# Mutating a minibinder against a Desulfobacterales DNA binding domain

The target was a DNA binding domain-containing protein from Desulfobacterales.

Target sequence: MSKTIQTGNIKDILENIIPISEAPEKISIAEKTLRNWRSQGIYPQLFIKLGGKVFVDLSELAKIVTLQKEEAVEKMKRLGLEY

Starting minibinder: HGKTIAELRQMIRDARKEFKADSAAANAKLEAKLAAVRAAADDPGSEETQAQLFDIKVNNFVEQEFIQKDLEVNIKNSRKAIRRVRRGEPDHHQ

Predicted starting complex, target first:
Amino acid sequence: MSKTIQTGNIKDILENIIPISEAPEKISIAEKTLRNWRSQGIYPQLFIKLGGKVFVDLSELAKIVTLQKEEAVEKMKRLGLEY
Amino acid sequence: HGKTIAELRQMIRDARKEFKADSAAANAKLEAKLAAVRAAADDPGSEETQAQLFDIKVNNFVEQEFIQKDLEVNIKNSRKAIRRVRRGEPDHHQ
């Protein structure tokens, strides 16, 4: 079952974004790291500026974290750090 | 508003100090999480428990990679700024 949130319009989109200061509570990435990414233009798709405040798209952040974990597992395997 | 070379070099030293502190804190957090899982486990040698320990290690590896990347970016930007100061900021007319 996959109902898109297209009918949700702007409200539904905003429910999937959070202030950058709240992202560390949801995903274990420091606010400092996220702000550095924004400042350097790394992963620009993550960041939404609304009313002078910076928000983070949780779905995009989760994708990045998932890819980083997959890469980490492969790197740890090559380095002999698995059990 | 331009920073001096001495100030930019201090920023590099500060970034390295922060990196060491952040990496050490992440390692301490890793050890605490591993210990907590082991202490709560009925059978620490079970495949289920070992998978939990491995996931904690993977999360730490990712965290350490982010900490390393933060350092690399900060140093790169500070060095770029130093090069601009050494060349002088040429007047670029458009």
């Amino acid at each position: 079952m996959s109902k898109t949130i297209q009918t949700g319009n702007i409200k539904d989109i905003l429910e999937n974004i959070i202030p950058i200061s709240e992202a560390p509570e949801k995903i274990s990435i420091a606010e400092k790291t996220l702000r550095n990414w924004r400042s350097q233009g790394i992963y620009p798709q993550l960041f939404i500026k609304l009313g002078g405040k910076v928000f983070v798209d949780l779905s995009e952040l989760a994708k990045i974290v998932t890819l980083q974990k997959e890469e980490a597992v492969e790197k740890m395997k090559r380095l002999g750090l698995e059990y | 508003h331009g920073k001096t070379i001495a100030e930019l070099r201090q920023m590099i030293r500060d970034a390295r100090k922060e990196f060491k502190a952040d990496s050490a804190a992440a390692n301490a957090k890793l050890e605490a999480k591993l210990a907590a899982v082991r202490a709560a486990a009925d059978d620490p040698g079970s495949e289920e428990t070992q998978a939990q320990l491995f996931d904690i290690k993977v999360n730490n590896f990712v965290e350490q990679e982010f900490i390393q990347k933060d350092l690399e970016v900060n140093i790169k930007n500070s060095r770029k700024a130093i090069r601009r100061v050494r060349r002088g900021e040429p007047d670029h007319h458009q």

All structures and binding changes described here were predicted by computer, not measured in the laboratory.

## Round 1: D55K and F66Q

Binder Asp55 formed a salt bridge with target Lys69, and binder Phe66 packed against target Ile29, Trp37 and Gln68. The binder bearing D55K and F66Q was predicted to underperform the starting design, which remained the baseline. No reliable pose emerged. Charge repulsion, the loss of an aromatic ring, or both may have been responsible.

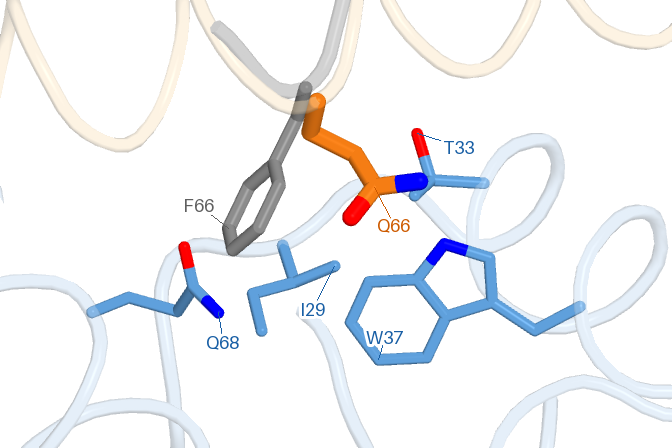
F66Q overlaid on the earlier pose near target Ile29, Thr33, Trp37 and Gln68, with the old side chain gray, the new one orange and target residues blue. Only one of the repeated predictions is pictured each time, with dashes for its possible hydrogen bonds; the description keeps to bonds found in a majority of the models.

## Round 2: V58F

Binder Val58, in the second helix, sat against target Lys69, Val73 and Met76. The predicted effect of V58F on binding was negative. The complex could not be modelled confidently, perhaps because the ring was too bulky for the space valine filled.

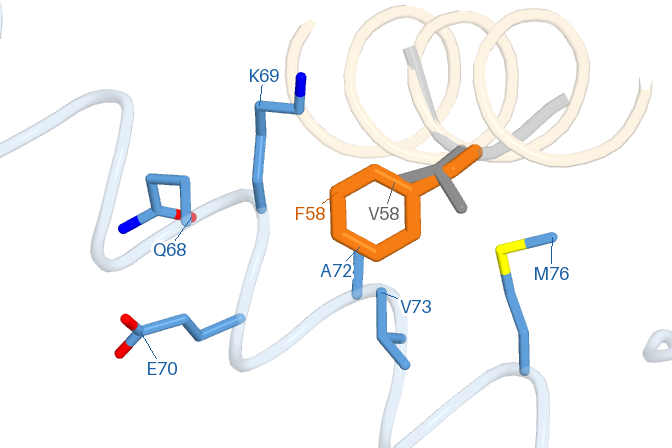
V58F overlaid on the earlier pose near target Lys69, Val73 and Met76.

## Round 3: F54D, D55A and F66L

Binder Phe54 packed against target Val73, Glu82 and Tyr83, while binder Asp55 and Phe66 retained their starting contacts. Put simply, F54D, D55A and F66L were expected to make the binder stick far less tightly. Its placement was uncertain. Removing aromatic surface and a salt bridge together probably cost too much.

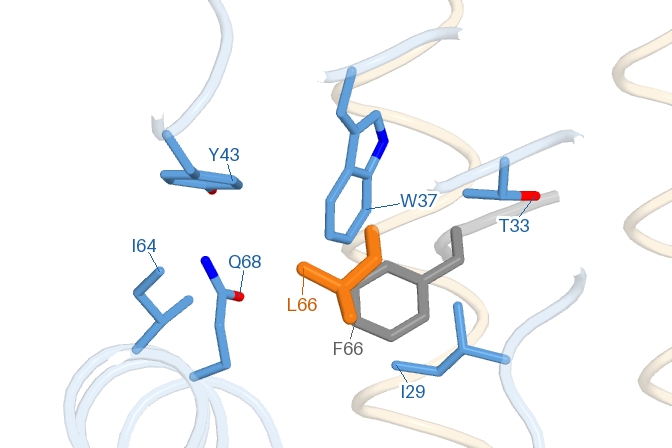
F66L near target Ile29, Thr33, Trp37 and Gln68.

## Round 4: V62E

Binder Val62 rested against target Gln68 and Lys69. The binder bearing V62E fell far below the baseline in predicted binding and had no dependable pose. Despite the nearby lysine, this position probably lay too deep in the interface for a carboxylate, which is costly to strip of water.

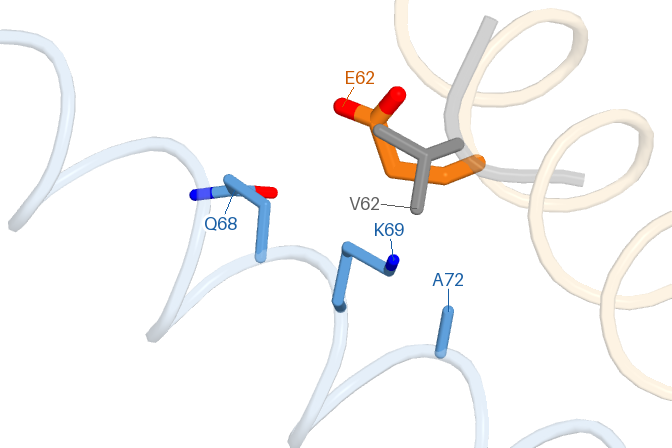
V62E overlaid on the earlier pose near target Gln68, Lys69 and Ala72.

## Round 5: K57L

Binder Lys57 lay against target Tyr83. The computed effect of K57L was negative, and the binding arrangement was unresolved. Lysine's reach or charge may have mattered, although this contact alone did not explain the loss.

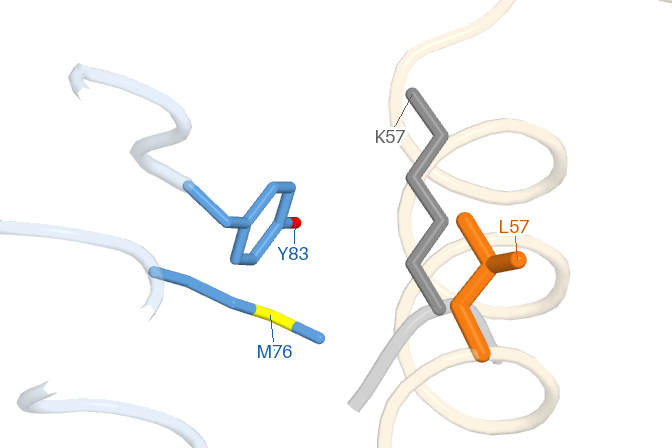
K57L near target Met76 and Tyr83.

## Round 6: Q50Y, K57V and N77K

Binder Gln50 grazed target Tyr83, binder Lys57 packed against that tyrosine, and binder Asn77 brushed target Gln40. Together, Q50Y, K57V and N77K were expected to loosen binding greatly. No credible pose resulted. Losing Lys57 may have contributed, as in round 5, but the mutations could not be separated.

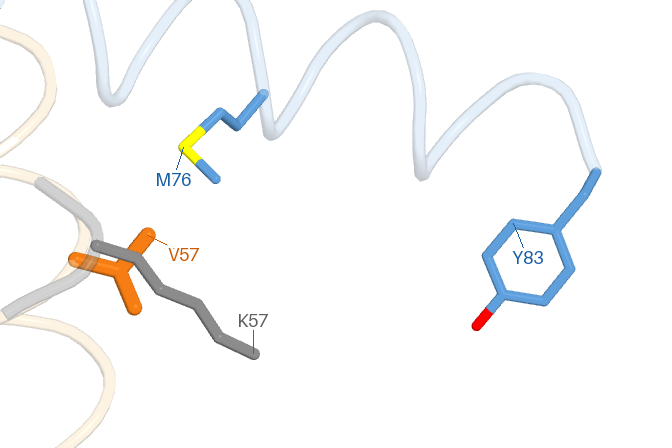
K57V near target Met76 and Tyr83.

## Round 7: N59D

Binder Asn59 made a hydrogen bond to target Lys69. The binder bearing N59D outperformed the baseline in the prediction and replaced it. Asp59 formed a salt bridge with the same lysine. Because aspartate closely matches asparagine in shape, it probably added charge attraction without disturbing the fit.

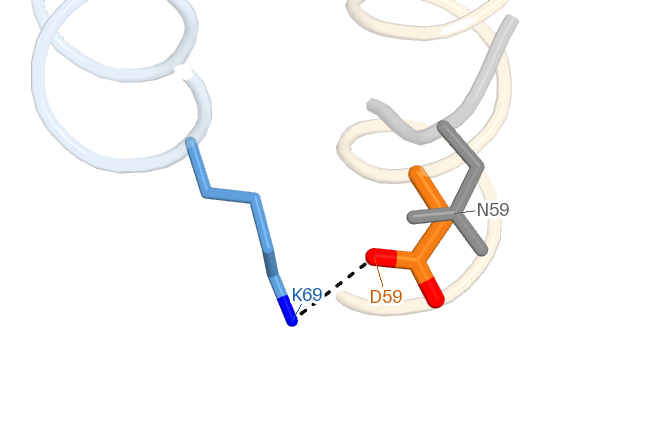
N59D beside target Lys69.

## Round 8: E18L and V58Q

Binder Glu18, in the first helix, packed against target Lys32 and formed a salt bridge with it; binder Val58 contacted target Lys69, Val73 and Met76. The predicted effect of E18L and V58Q was strongly negative, with no trustworthy pose. The pair removed a charge partner and put an amide against a largely nonpolar patch, either of which could have hurt.

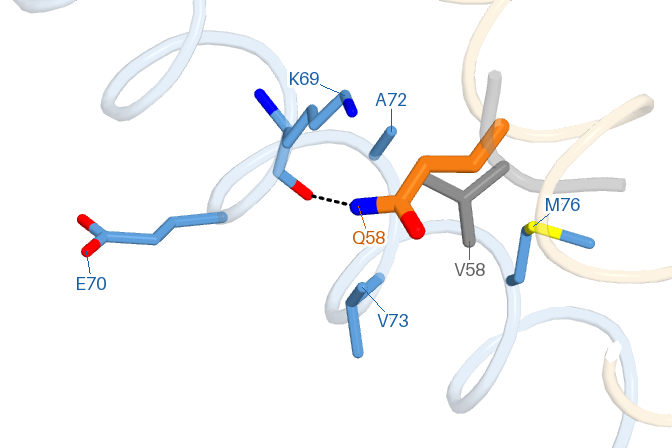
V58Q near target Lys69, Val73 and Met76.

## Round 9: Q64L and F66H

Binder Gln64 had no steady target contact, while binder Phe66 now touched target Ile29, Thr33, Trp37 and Gln68. Put simply, Q64L and F66H were predicted to make the binder stick far more tightly, and this design became the baseline.

His66 kept the packing and added a hydrogen bond to target Gln68, suggesting that a polar ring suited this partly polar site. Leu64 still made no lasting contact but may have stabilized the helix. Neither mutation was tested alone, so the gain belonged to the pair.

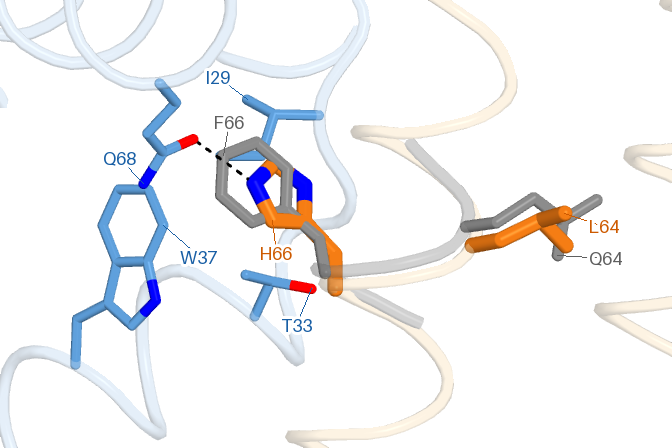
F66H and Q64L, with target Ile29, Thr33, Trp37 and Gln68.

## Round 10: K57Y, D59L and E65G

Binder Lys57 now only grazed target Met76, while binder Asp59 and Glu65 formed salt bridges with target Lys69 and Lys75, respectively. The binder bearing K57Y, D59L and E65G was predicted to underperform the baseline by a wide margin. Its pose was undetermined. Likely causes included the missing acidic groups and glycine's tendency to destabilize helices.

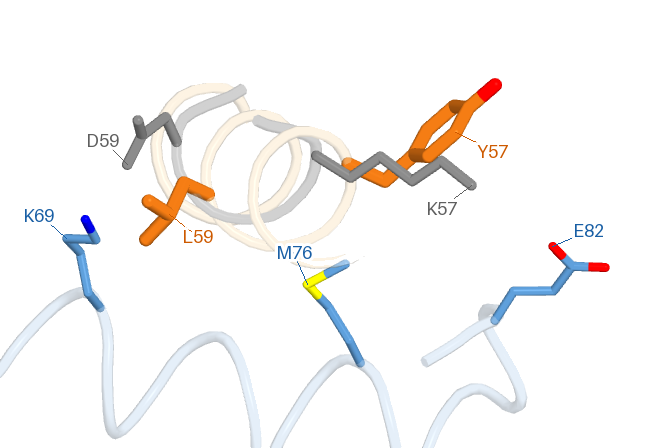
K57Y and D59L overlaid on the earlier pose near target Lys69, Met76 and Glu82.

## Round 11: A15E, D55E and V73Y

Binder Ala15 had no steady contact, binder Asp55 paired with target Lys69, and binder Val73 touched target Gln40. The computed effect of A15E, D55E and V73Y was positive, and all were carried into the baseline.

Binder Tyr73 packed against target Asn36, Ser39 and Gln40 and hydrogen-bonded to Ser39. Binder Glu15 gained a salt bridge to target Lys32 as binder Asp22 lost its own, and binder Glu55 made no steady contact. The tyrosine's broader reach was a plausible, though unisolated, source of the gain. The salt bridge from position 55 appeared dispensable, perhaps because binder Asp59 also served target Lys69.

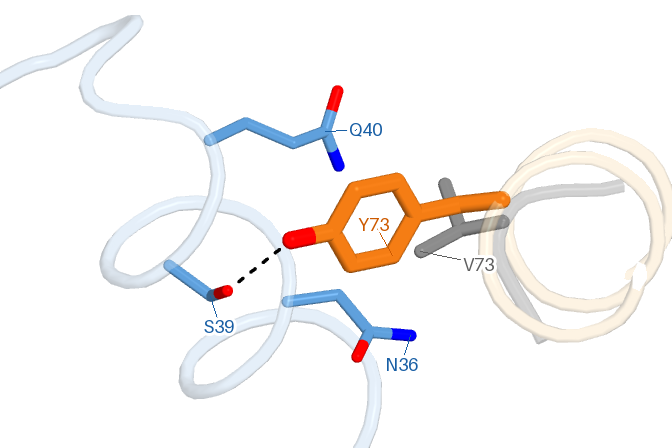
V73Y beside target Asn36, Ser39 and Gln40.

## Round 12: V58Q, D70Q and Y73T

Binder Val58 and Tyr73 held the contacts already described. Binder Asp70 packed against target Lys32 and Thr33 and hydrogen-bonded to target Thr33 and Asn36. In short, V58Q, D70Q and Y73T were expected to make the binder stick much less tightly. No convincing pose was found, possibly because separate patches were disturbed at once.

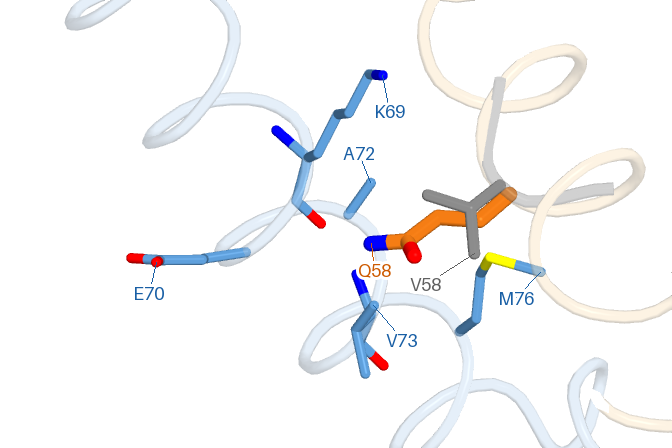
V58Q overlaid on the earlier pose near target Lys69, Val73 and Met76.

## Round 13: K57L and F61L

Binder Lys57 brushed target Met76, and binder Phe61 lay against target Ala72, Lys75, Met76, Leu79 and Leu81. The binder bearing K57L and F61L fell far short of the baseline in the prediction and could not be placed reliably. Leucine may have underfilled the ring's hydrophobic site, although K57L had already been unfavorable alone.

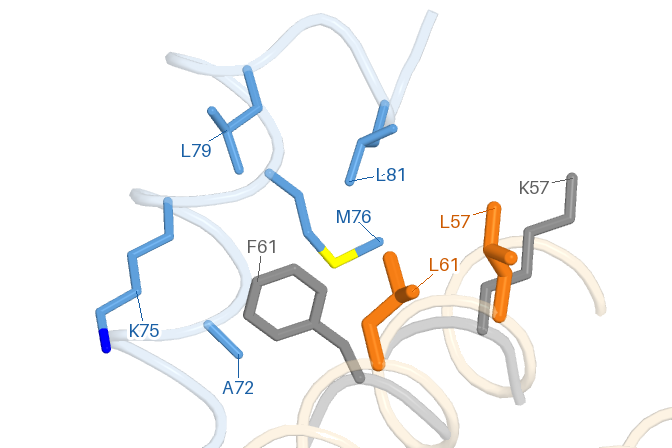
F61L and K57L overlaid on the earlier pose near target Ala72, Lys75, Met76, Leu79 and Leu81.

## Round 14: F54R, V58D and N74Y

Binder Phe54 and Val58 both packed against target Val73 and nearby residues, while binder Asn74 grazed target Lys32 and Asn36. The predicted effect of F54R, V58D and N74Y was strongly negative, leaving the pose in doubt. Placing charges against the nonpolar patch was a likely cause.

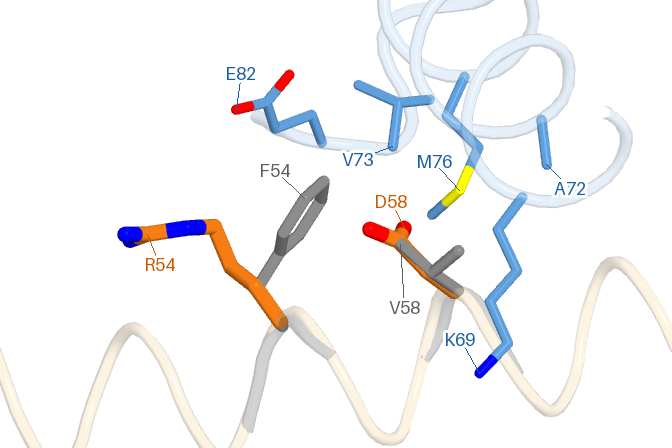
V58D and F54R overlaid on the earlier pose near target Lys69, Val73, Met76 and Glu82.

## Round 15: E18D and D70S

Binder Glu18 and Asp70 both packed against target Lys32, with Glu18 forming a salt bridge and Asp70 hydrogen-bonding to target Thr33 and Asn36. Put simply, E18D and D70S were expected to make the binder stick less tightly.

Binder Asp18 kept the salt bridge but not the packing, and binder Ser70 retained only the bond to target Asn36. Binder Tyr73 lost its packing against target Asn36 and Ser39. The shorter side chains probably fitted less closely, and a restored salt bridge from binder Asp22 to target Lys32 did not compensate.

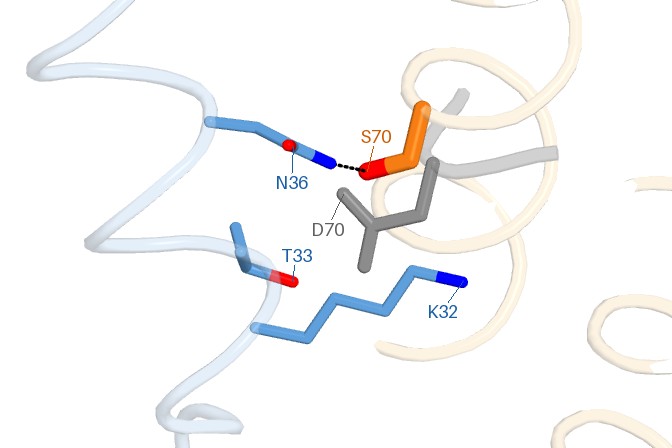
D70S near target Lys32, Thr33 and Asn36.

## Round 16: E18L, F61N and D70Y

Binder Glu18 paired with target Lys32, binder Phe61 covered the patch around target Met76, and binder Asp70 bonded to target Thr33 and Asn36. The binder bearing E18L, F61N and D70Y was predicted to underperform the baseline greatly.

Binder Leu18 scarcely reached target Lys32, binder Asn61 touched only target Met76, and binder Tyr70 packed against target Asn36 and Gln40 without hydrogen bonding. Binder Glu15 and Glu65 lost their salt bridges, although binder Asp22 regained its own. The losses appeared to spread beyond the mutated positions.

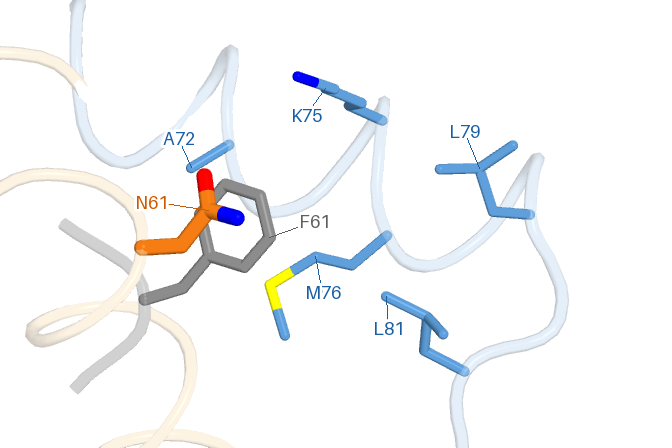
F61N near target Ala72, Lys75, Met76, Leu79 and Leu81.

## Round 17: E65W and D70Q

Binder Glu65 formed a salt bridge with target Lys75, and binder Asp70 engaged target Lys32, Thr33 and Asn36. The computed effect of E65W and D70Q was strongly negative.

Binder Trp65 merely brushed the lysine, while binder Gln70 left target Thr33 and bonded to target Asn36 and Gln40. Binder Asp22 replaced Glu15 at target Lys32, binder Phe54 lost target Glu82, and binder His66 lost target Ile29. Removing both acidic groups probably let the helix shift.

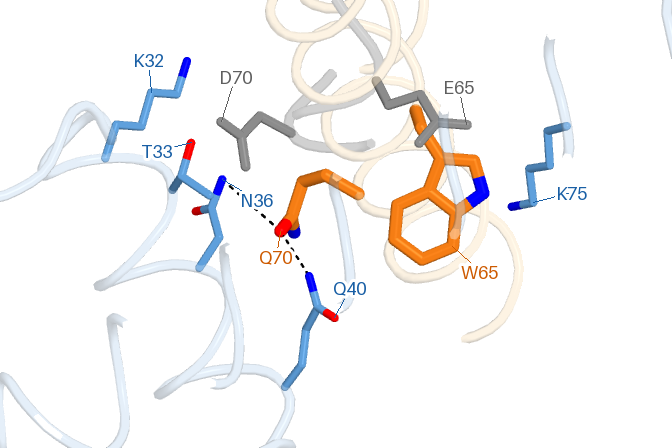
D70Q and E65W, with target Lys32, Thr33, Asn36, Gln40 and Lys75.

## The final design

The best design came from round 11 and carried A15E, D55E, N59D, Q64L, F66H and V73Y. It was predicted to bind far better than the starting design, with a confidently modelled interface.

Final sequence: HGKTIAELRQMIRDERKEFKADSAAANAKLEAKLAAVRAAADDPGSEETQAQLFEIKVDNFVELEHIQKDLEYNIKNSRKAIRRVRRGEPDHHQ

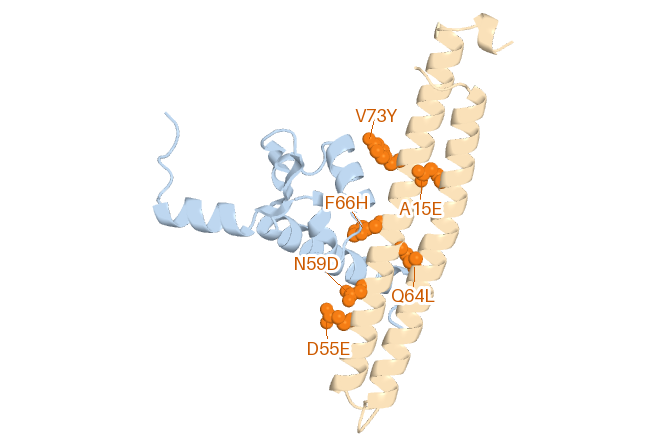
The final complex, with the target pale blue, the binder pale orange and the side chains that differ from the start shown as orange spheres.

## What this target wanted from a binder

The predictions favored a nonpolar face on the binder's second helix, with aromatic rings at 54 and 61 and compact valines at 58 and 62, set against the target surface from Gln68 to Glu82. Around it, they favored acidic partners for the target's lysines: binder Glu15 and Glu18 for Lys32, Asp59 for Lys69, and Glu65 for Lys75. The more polar end suited binder His66 at target Gln68, binder Asp70 at target Thr33 and Asn36, and binder Tyr73 at target Ser39.

Single mutations argued against a bulky ring at binder position 58, an acid at 62 and leucine in place of Lys57. Combined mutations suggested, less directly, avoiding polar residues on the nonpolar face, a smaller side chain at 61, and loss of the acids at 18, 59, 65 and 70.